Researcher: The binder covers a helical stretch of the target and the loops beside it. The target is a DUF3795 domain-containing protein from unclassified Chloroflexota.

Target sequence: MTNKEQENLIAPCGLYCGACTIRLAGKRGDTKLLEQIAEVLTVQQGRPIKAEDLACEGCLSPGVVAIVCRDCALRACALEKGLKHCSQCSDSPCQQIIDFNNDGLPHHGEVLENIHRQQQTGVNAWVEEQERRWGCSHCSCVIDWYAAQCPDCGFALTAQFSPPQS

Starting 72-residue minibinder: QAAKLLDLRDPEAKREFKKEVNQAFFQHIQKLRQGGLKNMPDEFFEAVRKIVEKYLGEDADREEILRLLRAQ

Modeller: All structures and binding outcomes here come from prediction, not measurement. Each step makes substitutions in the template, the best binder so far, and is compared with it.

Researcher: What happens to binding with Arg15 to Met and Lys19 to Pro, in helix 1?

Modeller: It probably deteriorates sharply, so the template stays. Arg15 forms a salt bridge with target Asp99, and Lys19 rests on target Asp103. The variant has no reliable pose, but proline plausibly disrupts the helix.

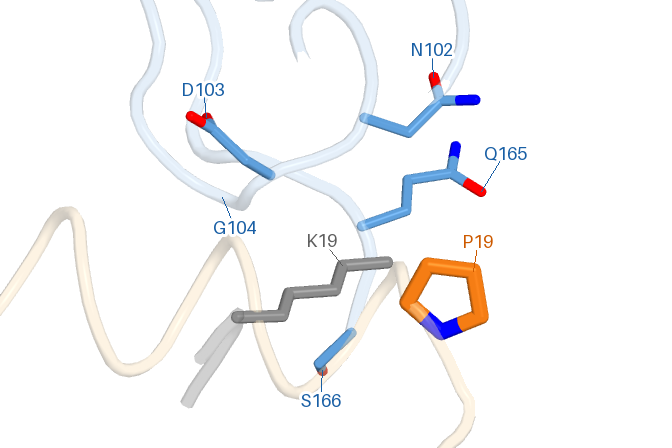
Lys19 to Pro, overlaid on the earlier pose near target Asn102, Asp103 and Gly104, with the old side chain gray, the new orange and target residues blue. The close-ups each come from a single predicted structure, whose polar contacts are dashed; the text follows the consensus of the predictions, so the two can differ.

Researcher: If I introduce Arg15 to Gln and, in helix 3, Leu66 to Gln, does binding go down?

Modeller: No, it is predicted to hold steady, and the template stands. Gln15 trades the salt bridge for hydrogen bonds to the backbone of target Asp99 and Asn102, which may compensate. Gln66 still touches target Gly46.

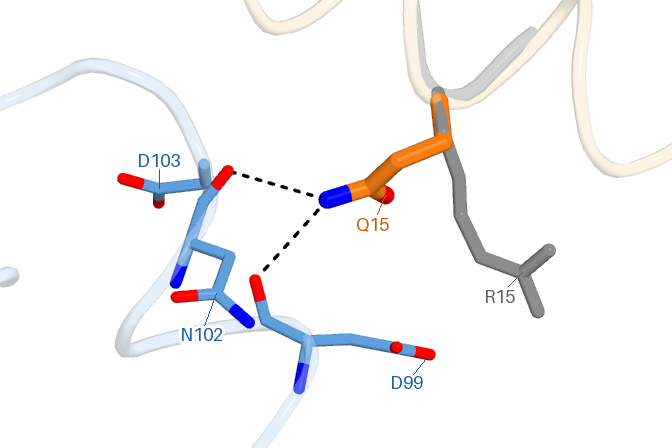
Arg15 to Gln beside target Asp99, Asn102 and Asp103.

Researcher: Do Phe45 to Tyr, in helix 2, and Gln72 to Thr, at the tail, leave binding unchanged?

Modeller: Yes, about unchanged in the model, so neither is kept. Either ring lies against target Val43, and Thr72 gives up only a glancing contact with target Gln44.

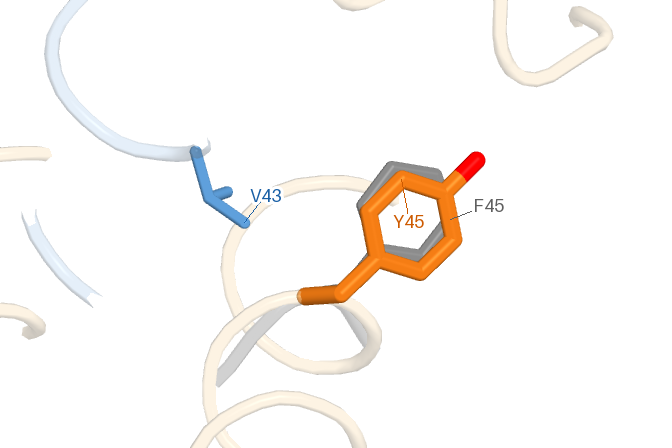
Phe45 to Tyr beside target Val43.

Researcher: Is binding lost with Phe44 to Met and Leu69 to Met?

Modeller: No, a gain is predicted, and this becomes the template. Met44 covers target Val40, Val43 and Gln44 as the ring did, while position 69 shifts from target Val43 to Gln44. Flexible, nonpolar side chains may fit this helix better, though neither substitution is isolated.

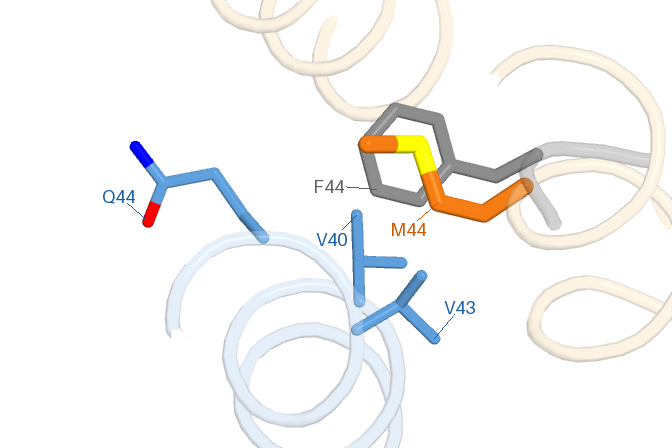
Phe44 to Met against target Val40, Val43 and Gln44.

Researcher: Does a variant with Lys19 to Asn and Ile29 to Leu lose or gain affinity?

Modeller: Neither, by prediction, so the template holds. Asn19 stays on target Asp103 and adds a hydrogen bond to the target's Asn102 backbone. Leu29 meets target Ile37 and Tyr146 just as isoleucine does.

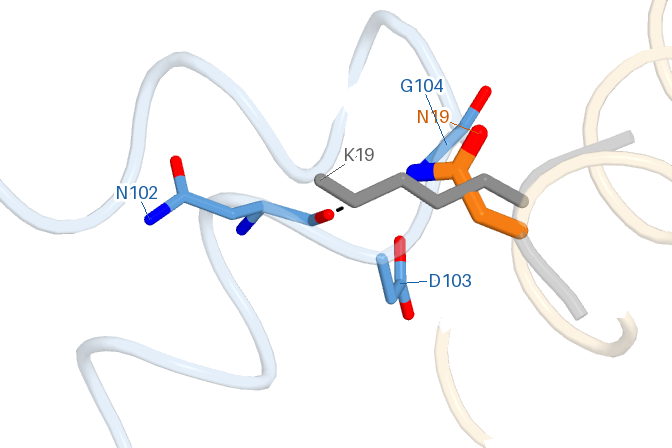
Lys19 to Asn near target Asn102, Asp103 and Gly104.

Researcher: Do Val21 to Ala and Gln30 to Asp compromise recognition?

Modeller: No, modelled recognition is about the same, and we keep the template. The original side chains only graze target Gln44 and Phe161, respectively, so there seems little to lose.

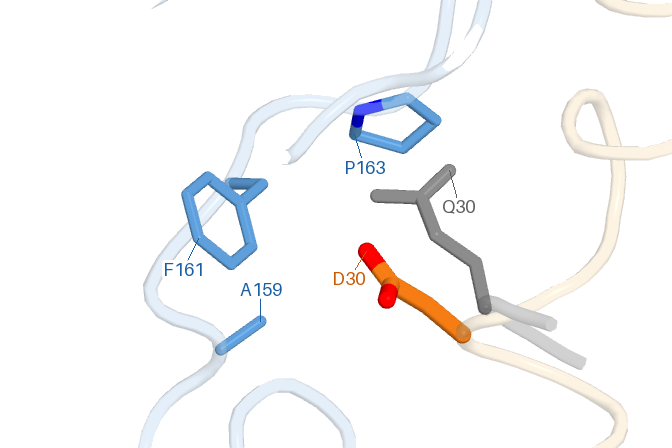
Gln30 to Asp near target Ala159, Phe161 and Pro163, with the old binder overlaid on the new pose.

Researcher: What happens with Ala13 to Ile and Lys19 to Arg?

Modeller: Binding probably stays level, and neither carries forward. Position 13 has no lasting target contact either way. Arg19 hydrogen-bonds to the target's Asn102 backbone, like asparagine, suggesting this site accepts various polar side chains.

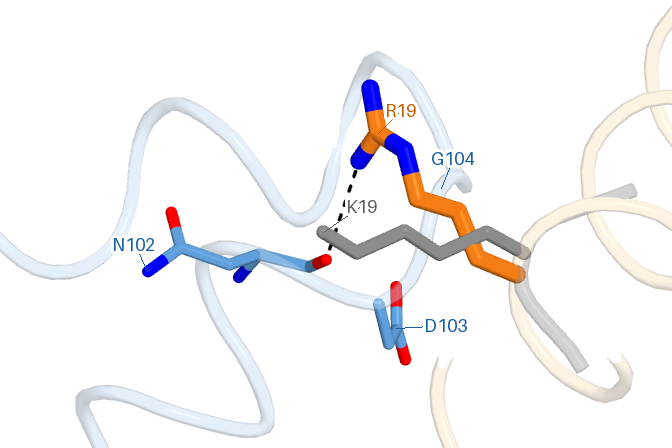
Lys19 to Arg near target Asn102, Asp103 and Gly104.

Researcher: With Arg33 to Ile and Met69 to Tyr, does binding go down?

Modeller: Yes, the prediction drops steeply, and the template stays. Ile33 touches target Thr21 and Tyr146 but loses arginine's salt bridge to target Asp144. Tyr69 gains a hydrogen bond to target Gln44, while the binder's Asn22 loses its own. Either disturbance could be responsible.

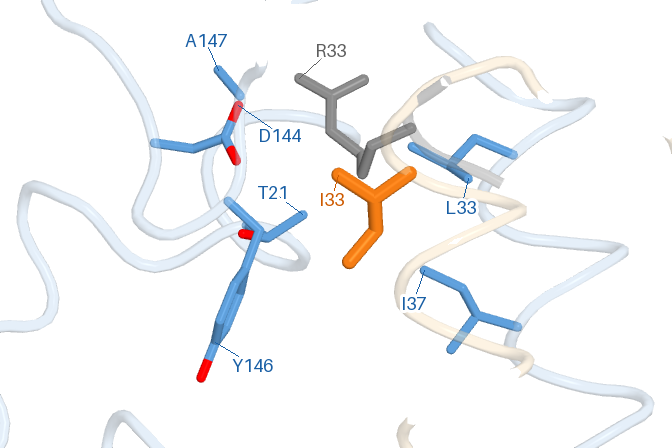
Arg33 to Ile near target Thr21, Leu33, Asp144 and Tyr146.

Researcher: Do Phe26 to Arg and Arg70 to Ser leave binding unchanged?

Modeller: No, computed binding goes down, so both are dropped. Arg26 keeps target Pro106 and Tyr146 but loses phenylalanine's contacts with target Pro163 and Pro164. A charged chain may suit these rings poorly, although Ser70, still on target Gly46, could contribute.

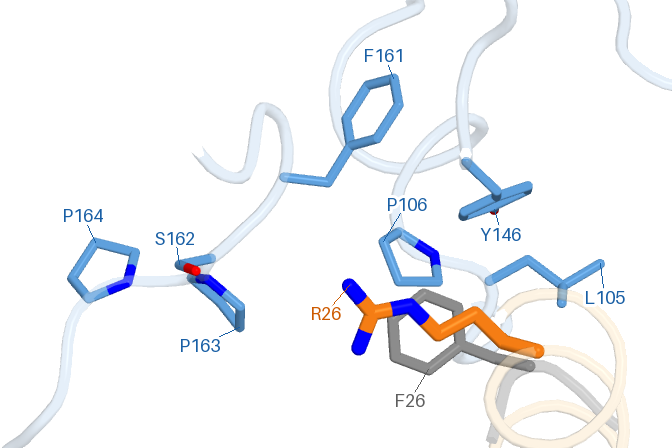
Phe26 to Arg among target Pro106, Tyr146, Pro163 and Pro164.

Researcher: Is binding lost with Phe26 to His and Leu32 to Val?

Modeller: No, it is predicted to be preserved, leaving the template in place. His26 loses the same two prolines as arginine, so a flat ring against target Pro106 and Tyr146 may be enough. Val32 releases target Leu33 but keeps Gln36.

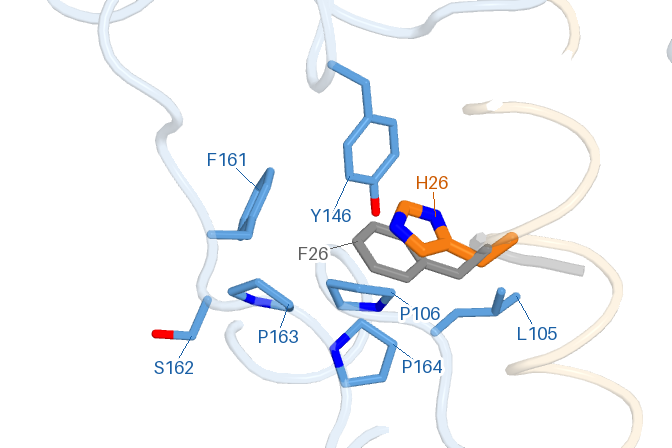
Phe26 to His near target Pro106, Tyr146 and Pro164.

Researcher: Does affinity fall or rise with Phe25 to Trp and Leu66 to His?

Modeller: Predicted affinity falls a long way, and the template remains. Trp25 meets the same target residues as phenylalanine, Val40, Leu41, Gln44 and Leu105, and His66 stays on target Gly46. The contacts don't explain it, though tryptophan may crowd the site.

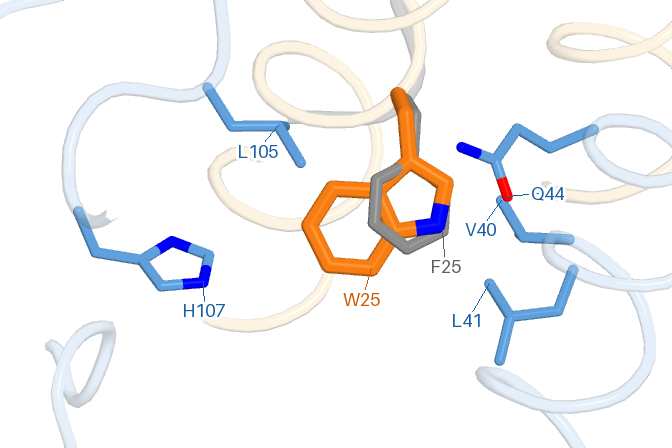
Phe25 to Trp among target Val40, Leu41, Gln44 and Leu105.

Researcher: Do Asn22 to His and Gln23 to Glu compromise recognition?

Modeller: Yes, severely in the model, so neither is kept. Asn22 hydrogen-bonds to both target Gln44 and the Asp103 backbone, whereas His22 bonds only to Asp103. Glu23 stays on target Pro164 but brings negative charge toward an acidic loop. Either the broken link or the charge may be costly.

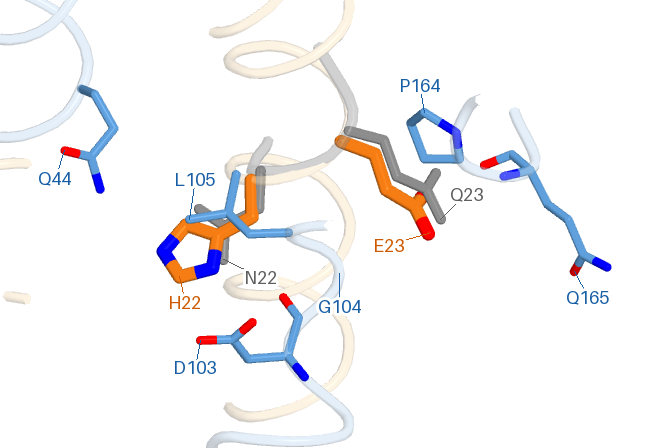
Asn22 to His and Gln23 to Glu near target Gln44, Asp103, Gly104 and Pro164.

Researcher: What happens with Phe25 to Leu and Leu32 to Val?

Modeller: Binding probably improves, and this becomes the template. Leu25 leaves target Leu41 and Leu105, keeps Val40 and Gln44, and adds Val43. Val32 again keeps only target Gln36, and the binder's Ile29 picks up target Gln36 and Val40. Smaller side chains may let the helices settle together. Val32 brought no gain alongside His26, which hints at Leu25 without isolating it.

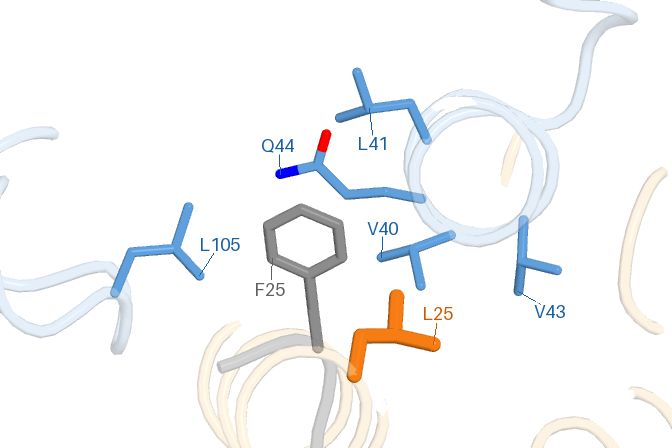
Phe25 to Leu near target Val40, Leu41, Val43, Gln44 and Leu105.

Researcher: If I introduce Arg33 to Tyr and, in a loop, Asn39 to Lys, does binding go down?

Modeller: Yes, it is expected to drop, so the template stands. Tyr33 touches more of the target, but its link to target Asp144 becomes a hydrogen bond instead of a salt bridge. Lys39 loses asparagine's contact with target Gln36 and hydrogen bond to Glu39. The extra packing apparently cannot replace these interactions.

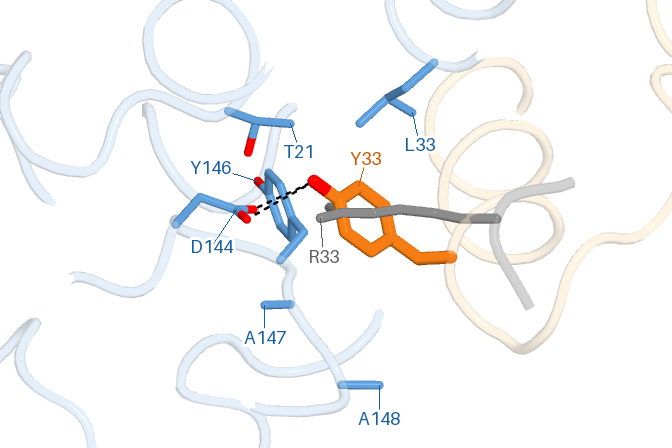
Arg33 to Tyr near target Thr21, Leu33, Asp144 and Tyr146.

Researcher: Do Leu25 to Phe and Arg70 to Glu leave binding unchanged?

Modeller: No, predicted binding goes far down, and both are discarded. Phe25 returns to target Leu41 and Leu105, and the binder's Ile29 loses target Gln36, partly undoing the template's fit. Glu70 still touches target Gly46, but its reversed charge may matter too.

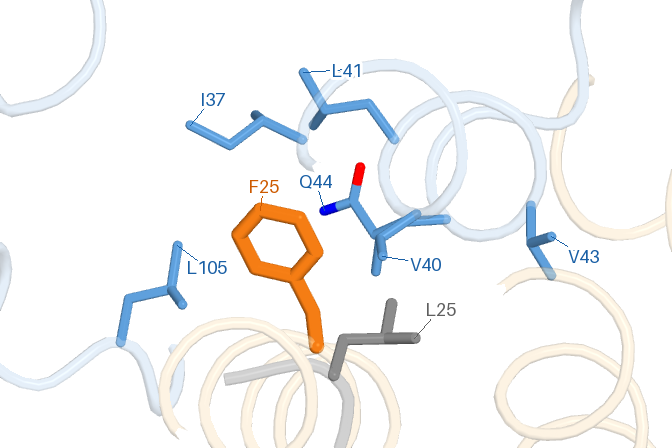
Leu25 to Phe near target Val40, Leu41, Gln44 and Leu105.

Researcher: Is binding lost with Gln30 to Val and Leu66 to Trp?

Modeller: Yes, it declines in the prediction, so the template holds. Val30 loses glutamine's contact with target Tyr146. Trp66 adds target Arg47 to Thr42, Val43 and Gly46, but the binder's Leu25 and Met69 both come off target Val43, perhaps displaced by the bulky ring.

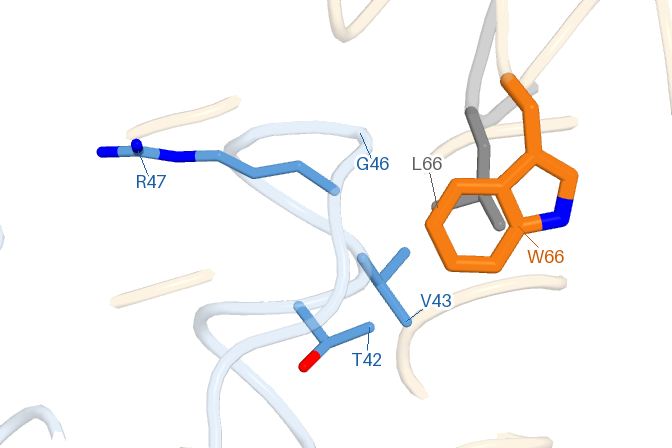
Leu66 to Trp against target Thr42, Val43, Gly46 and Arg47.

Researcher: Does a variant with Phe26 to His and Gln30 to Met lose or gain affinity?

Modeller: Neither is predicted, and the template stays. His26 gives up target Pro164 but keeps Pro106 and Tyr146, and Met30 preserves glutamine's contact with that tyrosine.

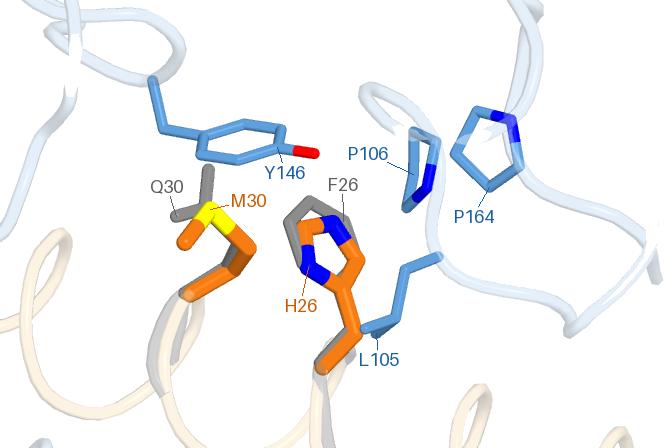
Phe26 to His and Gln30 to Met near target Pro106, Tyr146 and Pro164.

Researcher: Which design is best overall?

Modeller: The one carrying Phe25 to Leu, Leu32 to Val, Phe44 to Met and Leu69 to Met. It is predicted to bind far better than the start, with a confidently modelled interface.

Final sequence: QAAKLLDLRDPEAKREFKKEVNQALFQHIQKVRQGGLKNMPDEMFEAVRKIVEKYLGEDADREEILRLMRAQ

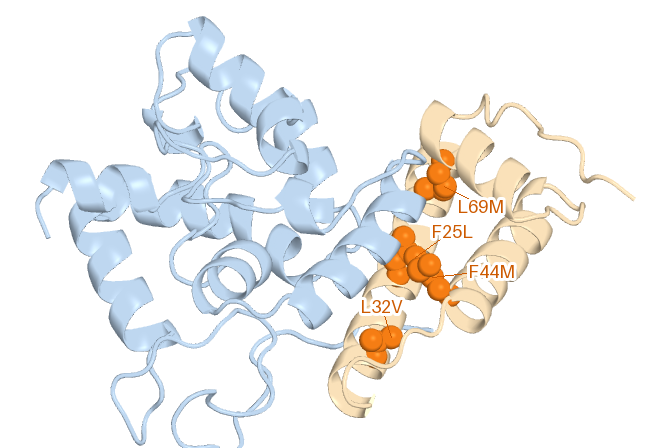
The final complex, with the target pale blue, the binder pale orange and side chains that differ from the start as orange spheres.

Researcher: What does this target want from a binder?

Modeller: The predictions favor moderately sized nonpolar side chains around target Val40, Val43 and Gln44, supplied by the binder's Leu25, Ile29, Met44 and Leu66 together with Met69. They favor a ring at binder position 26 against target Pro106 and Tyr146, Asn22 linking target Gln44 to the Asp103 backbone, and Arg33 paired with target Asp144. Binder positions 15 and 19 accept other polar residues.

Because substitutions come in pairs, the cautions are inferences: avoid proline within helix 1, large rings at binder positions 25, 66 and 69, and replacing Asn22, Arg33 or Arg70.